Side-chain replacements in a minibinder against a Christiangramia DUF3293 protein

The target was a DUF3293 domain-containing protein from Christiangramia, possibly just one domain of it, with this sequence: MKQELINAYYHTSYNIFEPPISIKIGQQNPQLDILLKNHHQSCWAYVTAYNPFSELLPDEENEERHCLLKDKLNEYPFLEGEGVGLDPSWNPEKSLLILGISETDAVKLGEYFQQNAIVVGRRKGQARLVLLK

The starting binder was a helical miniprotein of 86 residues: SIPKNALEILKLEYAKAKEEGDKDRADRVRNMIDDVKFMIEDGDDDQVLLEKYKKKKEFIEILKENQANPKAKKVLEELEKVIAAQ

Structure prediction before any mutation:
Amino acid sequence: MKQELINAYYHTSYNIFEPPISIKIGQQNPQLDILLKNHHQSCWAYVTAYNPFSELLPDEENEERHCLLKDKLNEYPFLEGEGVGLDPSWNPEKSLLILGISETDAVKLGEYFQQNAIVVGRRKGQARLVLLK
Amino acid sequence: SIPKNALEILKLEYAKAKEEGDKDRADRVRNMIDDVKFMIEDGDDDQVLLEKYKKKKEFIEILKENQANPKAKKVLEELEKVIAAQ
């Protein structure tokens, strides 16, 4: 995993559309903690199916992958969002905030969709980067 | 109380998963432990726990595997009442 990609992850805003929340790696998020409390969940993962191995795909393929990700989450509540990095030449990546998923299972999910990293956290904790490659 | 009884049983299951080297189950059980701890901290009614876990097969199986323990049996009985009321 290149250091430049790691730095890019730390500068990414991991957004949820409704309610509007922006998650940053290394930070606790009080709005996210309220969301978790209201759902009676203590953990979460933020996962995208877009652009496997950070290689750009056509929008239609990325949308199909996003729909497949949602189909795999039968047991978990999730909220829609998008990851937005600093590089304006990259389109936002549709993503899901998945509530109540274990880090182990979230890692398996990210690996299934060929992602380089996922973001995880616990209620009252800091968002944490988990490298898959 | 129901949440405190559930917490004790989950701690036993966590220790069992660790002893067996089952890292995935240990991680999932740790998450259940944290969920219940926050329910206690938040002062949630017992029904919050029962409604959350009424369809969670792994939680139910943990209780069933431990039903010789009166704490597990008590939680399972209350959970079965909630399931039957659906």
């Amino acid at each position: 995993m290149k250091q430049e990609l790691i730095n890019a992850y730390y500068h990414t805003s991991y957004n949820i559309f409704e309610p509007p929340i922006s998650i940053k790696i290394g930070q606790q998020n009080p709005q996210l903690d309220i969301l978790l409390k209201n759902h009676h969940q203590s953990c979460w993962a933020y996962v995208t199916a877009y652009n496997p191995f950070s290689e750009l795909l056509p929008d239609e393929e990325n949308e199909e992958r996003h729909c497949l990700l949602k189909d795999k989450l039968n047991e978990y509540p999730f909220l829609e969002g998008e990851g937005v990095g600093l590089d304006p030449s990259w389109n936002p990546e549709k993503s899901l905030l998945i509530l109540g998923i274990s880090e182990t299972d979230a890692v398996k999910l990210g690996e299934y969709f060929q992602q380089n990293a996922i973001v995880v956290g616990r209620r009252k904790g800091q968002a944490r980067l988990v490298l898959l490659k | 109380s129901i949440p405190k009884n559930a917490l004790e049983i989950l701690k036993l299951e966590y220790a069992k998963a660790k002893e067996e080297g089952d890292k995935d189950r240990a991680d999932r059980v740790r998450n259940m432990i944290d969920d219940v701890k926050f329910m206690i901290e938040d002062g949630d009614d017992d029904q919050v726990l029962l409604e959350k876990y009424k369809k969670k097969k792994e939680f139910i199986e943990i209780l069933k595997e431990n039903q010789a323990n009166p704490k597990a049996k008590k939680v399972l009985e209350e959970l079965e009442k909630v399931i039957a009321a659906q």

The site on the target was polar and rich in basic side chains. It included a loop carrying H40, Q41 and S42, flanked by K37 and C43, a positive run of R122, R123 and K124, and a helix bearing T104, D105 and K108. The binder laid its second helix across this surface, with its third helix beside the target's H40 and Q41.

Every structure and binding effect described here was computed, not measured. Each design was made from, and compared with, the best one up to that point, which I call the parent sequence. Replacements always refer to the binder.

The first design carried F38Y, and its predicted effect on binding was neutral. In the second helix, F38 rested against the target's S42, R123 and K124. Tyrosine kept that packing and added a hydrogen bond to the backbone of R123, while the binder's D44 picked up one to the target's H40. The new bonds brought no clear benefit, perhaps because polar groups must give up water to form them, and the parent sequence stayed as it was.

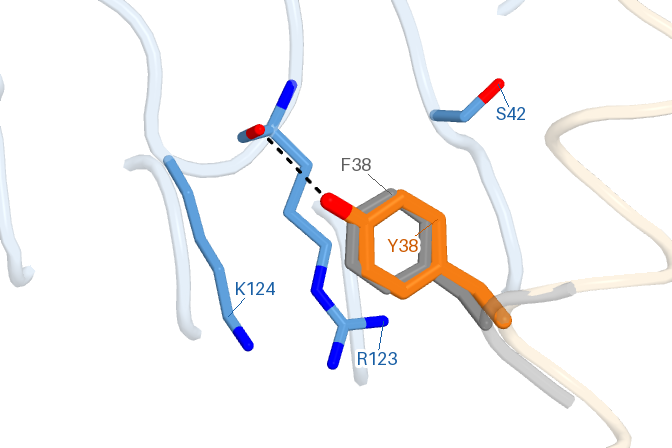
F38Y beside the target's S42, R123 and K124, with the old side chain in gray, the new one in orange and target residues in blue. The close-ups each come from a single predicted structure, whose polar contacts are dashed; the description keeps to bonds found in a majority of the models.

Combining F38Y with K52W was predicted to render the binder more potent at binding the target. Y38 made the same contacts as when tried alone. In the third helix, K52 had hydrogen bonded to the target's Q41 and the backbone of H40, and tryptophan traded those bonds for packing against the target's P77. Since F38Y alone had been neutral, the gain probably came from the tryptophan or from the pairing; a broad, rigid ring may have been worth more than bonds from a flexible lysine. Both replacements entered the parent sequence.

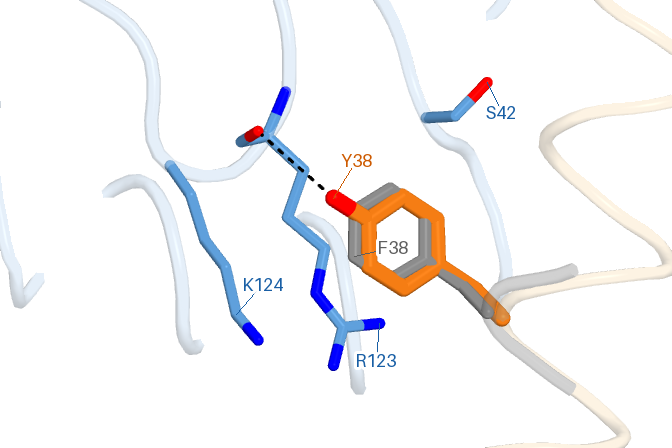
F38Y in the double replacement, with the target's S42, R123 and K124.

The D34R mutant was expected to bind less avidly than the parent sequence. D34, in the second helix, had formed a salt bridge with the target's R122. Arginine lay against S42 and R122 but put one positive charge next to another, and the binder's N31 also lost its hydrogen bond to R122. The added packing apparently could not pay for the reversed charge, so D34 stayed.

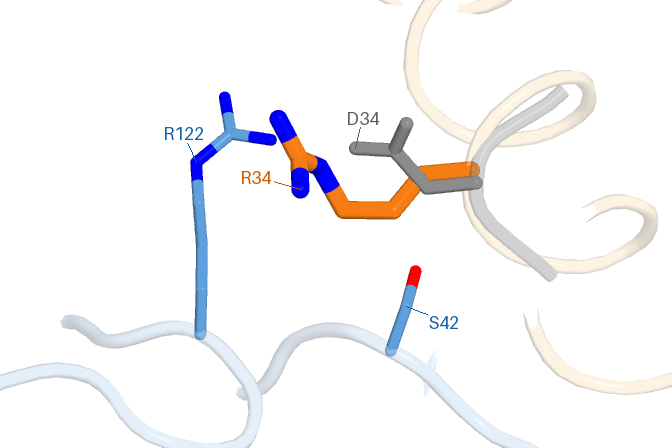
D34R next to the target's S42 and R122.

D44P greatly weakened predicted binding and was dropped. D44 sat in the loop between the second and third helices, hydrogen bonded to the target's H40, whereas proline made no lasting contact. Farther off, the binder's N31 lost its contacts with the target's S42 and C43 and met S102 instead. Proline restricts the backbone, so it may have reshaped the loop and shifted how the second helix sat.

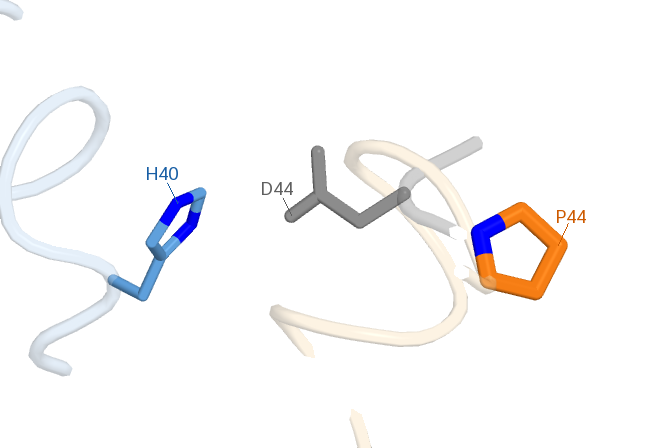
D44P and the target's H40.

V48A appeared beneficial to binding in the model. Valine in the third helix had packed against the target's H40, which the smaller alanine only grazed, and the binder's K56 gained a hydrogen bond to the target's Q41. One reading is that removing bulk let this part of the binder settle more comfortably against the target loop. A48 joined Y38 and W52 in the parent sequence.

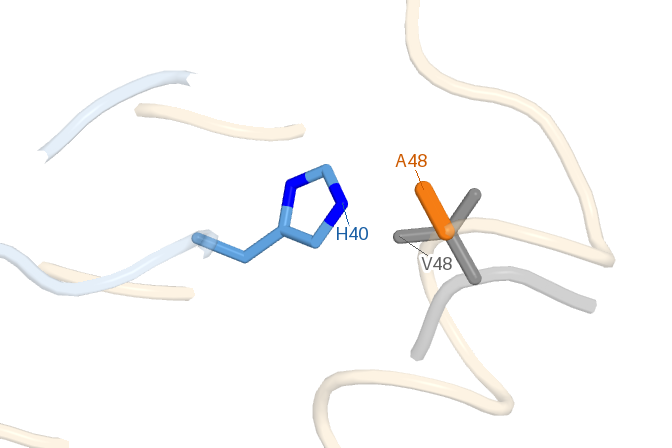
V48A beside the target's H40.

The computed effect of N31F on binding was strongly negative. N31, in the second helix, had touched three target residues, with a backbone hydrogen bond to S42, packing against C43 and a hydrogen bond to R122. With phenylalanine, the binder could not be placed reliably on the target. A large ring unable to make the amide's hydrogen bonds probably did not suit this spot, and N31 was retained.

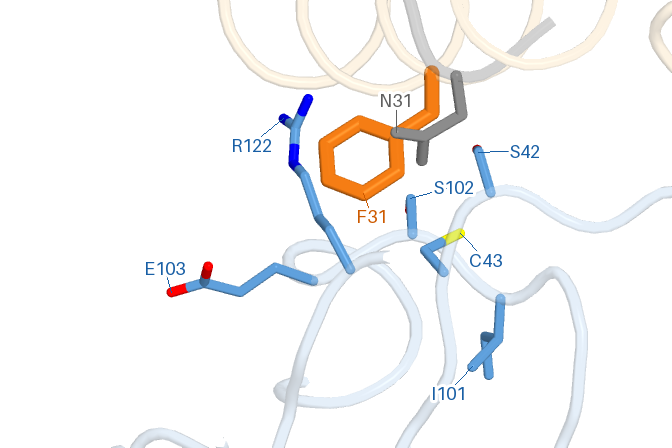
N31F among target residues including S42, C43, S102 and R122.

N31K was predicted to make the binder far less potent at binding the target. Again no dependable binding arrangement emerged, and the design was discarded. Lysine is polar, but it is longer than asparagine and would bring a positive charge toward the target's R122. Together with the phenylalanine result, this suggested that position 31 needed a compact side chain as well as a polar one.

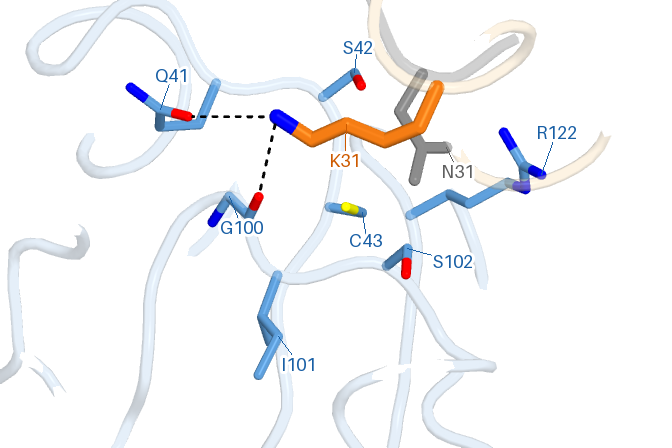
N31K with nearby target residues, including Q41, S42, C43 and R122.

The mutant carrying D34N and D44T was expected to bind much less avidly than the parent sequence. The neutral amide at 34 lost the salt bridge to the target's R122 and only brushed that residue and S42. In this parent, D44 had just a marginal contact with the target's H40, and threonine was no different. The missing charge pair was the visible change, but this design alone could not apportion the loss. Neither replacement was kept.

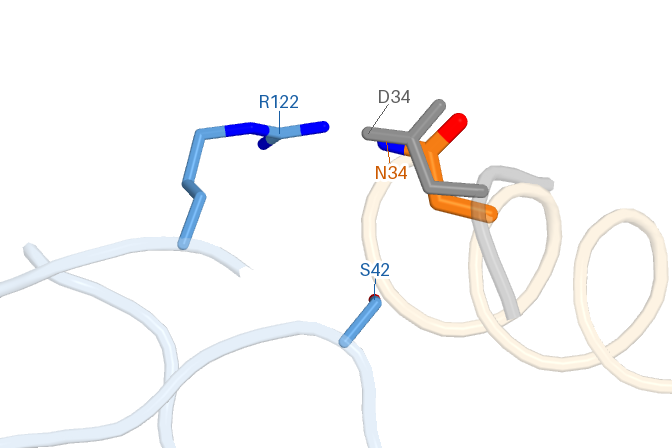
D34N from the double replacement, with the target's S42 and R122.

R28W together with W52S sharply weakened modelled binding. In the parent sequence, R28 of the second helix formed a salt bridge with the target's D105, and W52 now lay against H40. Tryptophan at 28 found no stable partner, while serine at 52 still touched H40. The binder also lost the packing of D27 against the target's T104 and the bond from K56 to the target's Q41. Either replacement could have contributed, and both were set aside.

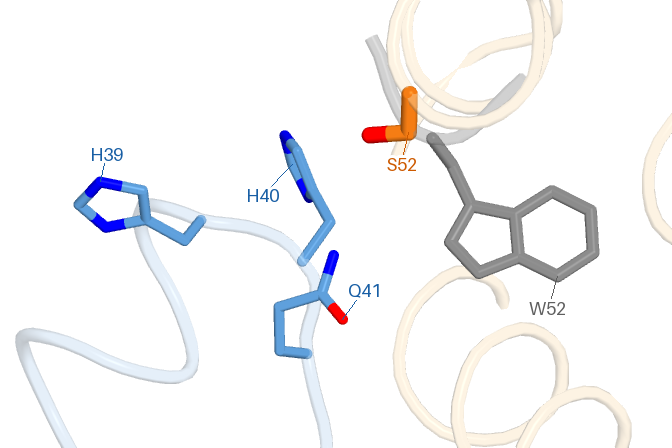
W52S beside the target's H39, H40 and Q41.

D34E appeared inconsequential for predicted binding. Glutamate preserved the salt bridge with the target's R122 and added some packing against S42. The position seemed to tolerate an extra methylene as long as the negative charge remained. With no clear gain, the parent sequence kept its aspartate.

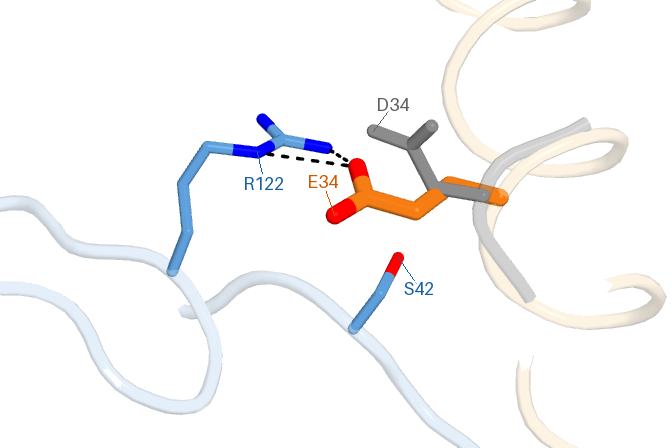
D34E with the target's S42 and R122.

The predicted effect of D34N on its own was negative. Asparagine is close to aspartate in size, but it formed no salt bridge and made only faint contact with the target's S42 and R122, which pointed to charge as the useful property here. The loss was smaller than with D34N and D44T together, so the threonine probably had a cost of its own, although its contacts did not show why. The parent sequence was unchanged.

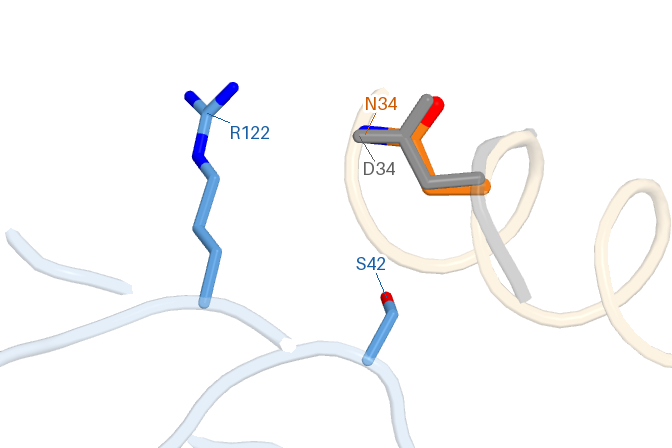
D34N alone, near the target's S42 and R122.

Y38R with A48V rendered the binder far less potent at binding in the prediction, and no trustworthy complex was obtained. Y38 had rested on the target's S42, R123 and K124 and bonded to the R123 backbone, so arginine would have brought a positive charge to an already positive patch. A48V also undid an earlier gain near the target's H40. Both were plausible liabilities, and neither was carried forward.

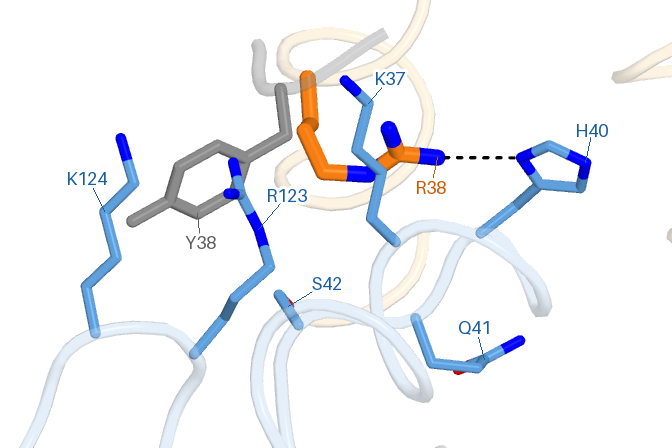
Y38R among target residues including K37, S42, R123 and K124.

The mutant with D24L and D42K was expected to bind far less avidly than the parent sequence. These aspartates lay at opposite ends of the second helix. D24 had packed against the target's T104 and paired with K108, while D42 had packed against the target's K37 and paired with R123. The new design had no well-defined position on the target and was rejected. Removing one acid and reversing the other likely loosened both ends of the helix, though their separate costs were unknown.

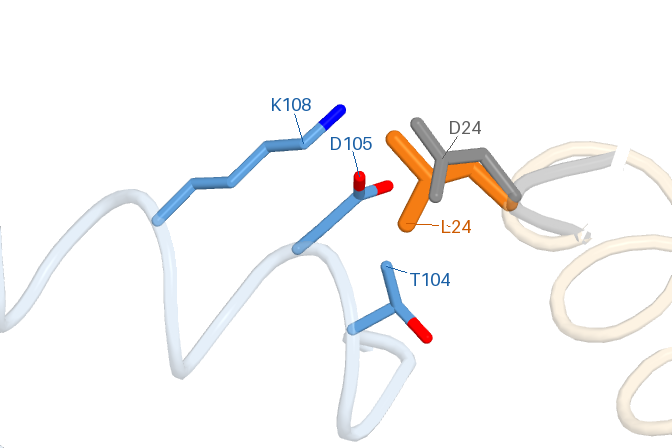
D24L, laid onto the parent's pose, with the target's T104, D105 and K108.

Y38K combined with D44R severely weakened computed binding, leaving the binder's placement uncertain. Lysine removed the ring that had covered the target's S42, R123 and K124, and arginine replaced a loop acid at the fringe of the target's H40. Both made the binder more positive opposite a basic surface, a reasonable explanation for the pair that singled out neither. The parent sequence kept Y38 and D44.

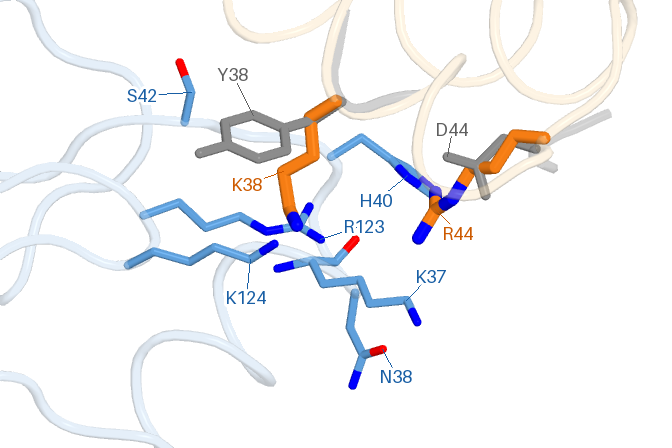
Y38K and D44R, laid onto the parent's pose, with target residues including H40, S42, R123 and K124.

D34P appeared highly detrimental to binding in the model and was not kept. Proline lost the salt bridge to the target's R122 and scarcely reached S42. Contacts changed along the helix too: D27, N31 and D42 each lost an interaction, with the target's T104, S42 and K37 respectively, while D27 and N31 gained contact with S102. Proline lacks the backbone NH that a helix uses for hydrogen bonding, so distortion on top of the lost charge may explain why it fared worse than asparagine or arginine.

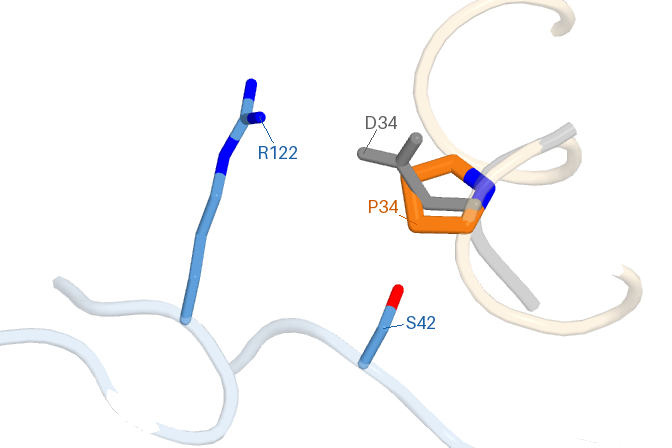
D34P beside the target's S42 and R122.

The effect of R28F on predicted binding was strongly negative. Phenylalanine gave up the salt bridge to the target's D105 without finding another steady contact, and the binder's D27 stopped packing against the target's T104. The same losses had accompanied tryptophan at this position. Although much of the site was basic, this spot apparently called for a positive partner, and R28 stayed.

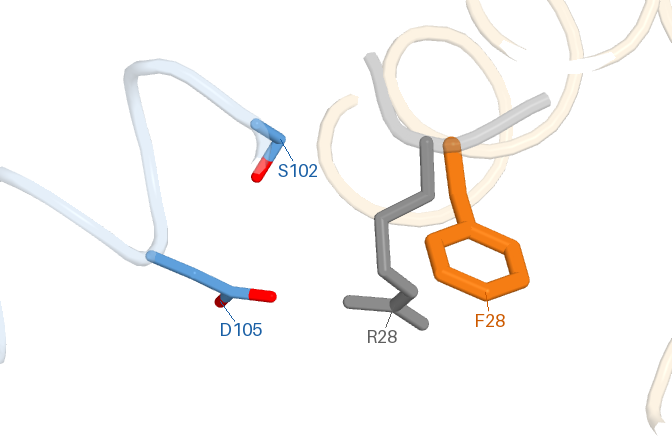
R28F near the target's S102 and D105.

D34K plus Y38R was predicted to leave the binder much less potent at binding the target. The design removed both the acid paired with the target's R122 and the ring lying on R123 and K124, offering that basic run positive side chains instead. No reliable bound structure resulted, so repulsion remained an inference, albeit one consistent with the earlier designs at these positions. Both replacements were dropped.

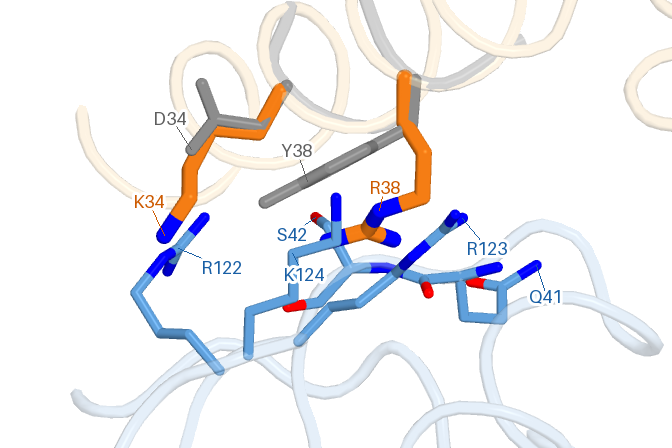
Y38R and D34K, laid onto the parent's pose, with the target's Q41, S42, R122, R123 and K124.

The mutant carrying P3K and V36I was expected to bind more avidly than the parent sequence. Position 3 lay in the first helix and position 36 in the second, and neither held a steady contact with the target before or after, so the contacts did not explain the gain. Lysine generally suits a helix better than proline, and isoleucine might have improved packing within the binder, but neither was tested alone. Both went into the parent sequence.

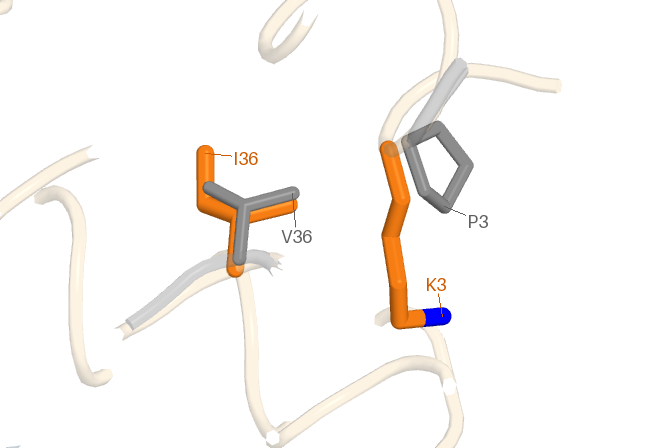
P3K and V36I, with no target residue close enough to be drawn.

N31W with D44N greatly weakened predicted binding, and the binder could not be confidently positioned. Tryptophan replaced the small amide residue that had contacted the target's S42, C43 and R122, while D44N removed a charge near the target's H40. Crowding at 31 would fit the phenylalanine and lysine results, but a contribution from D44N could not be excluded. Neither was adopted.

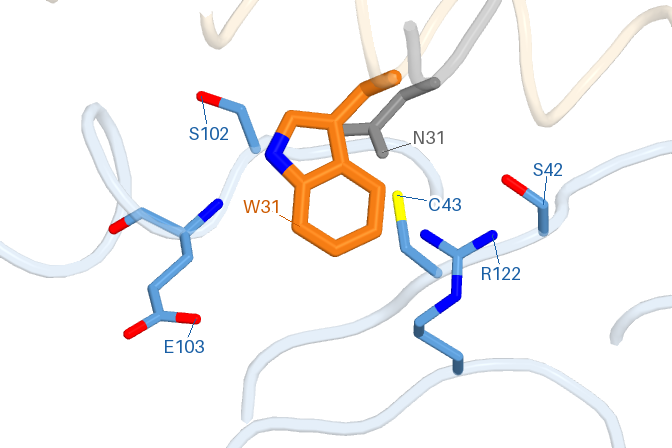
N31W among the target's S42, C43, S102, E103 and R122.

The best design overall carried P3K, V36I, F38Y, V48A and K52W. It was predicted to bind far better than the starting binder, with a confidently modelled interface, and had this sequence: SIKKNALEILKLEYAKAKEEGDKDRADRVRNMIDDIKYMIEDGDDDQALLEWYKKKKEFIEILKENQANPKAKKVLEELEKVIAAQ

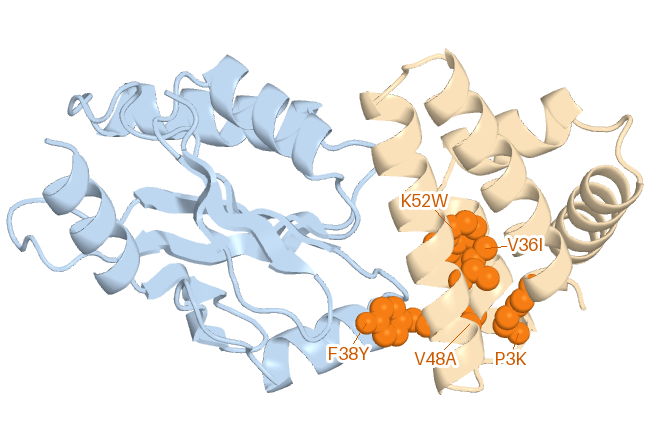
The final complex, with the target in pale blue, the binder in pale orange and side chains that differ from the start as orange spheres.

For this target, the predictions favored a largely acidic face on the binder's second helix. D24, D34 and D42 paired with the target's K108, R122 and R123 respectively, and glutamate served about equally well at 34. The exception was R28, whose positive charge met the target's D105. D27 and D35, which were never varied, hydrogen bonded to the target's T104 and S42. Position 31 did best as a compact asparagine, and position 38 as an aromatic ring, phenylalanine or tyrosine, against the target's S42, R123 and K124.

Around the target's H40, the predictions favored a small alanine at binder position 48 and a tryptophan at 52, both of which packed against that histidine in the final model, with K56 bonding to the target's Q41. They also favored K3 and I36 as a pair, away from the interface. They argued against neutral or positive residues at 34, long or bulky ones at 31, aromatics at 28, and proline at 34 or 44. Every combination that put a positive charge at 38, 42 or 44 was also predicted to bind far worse.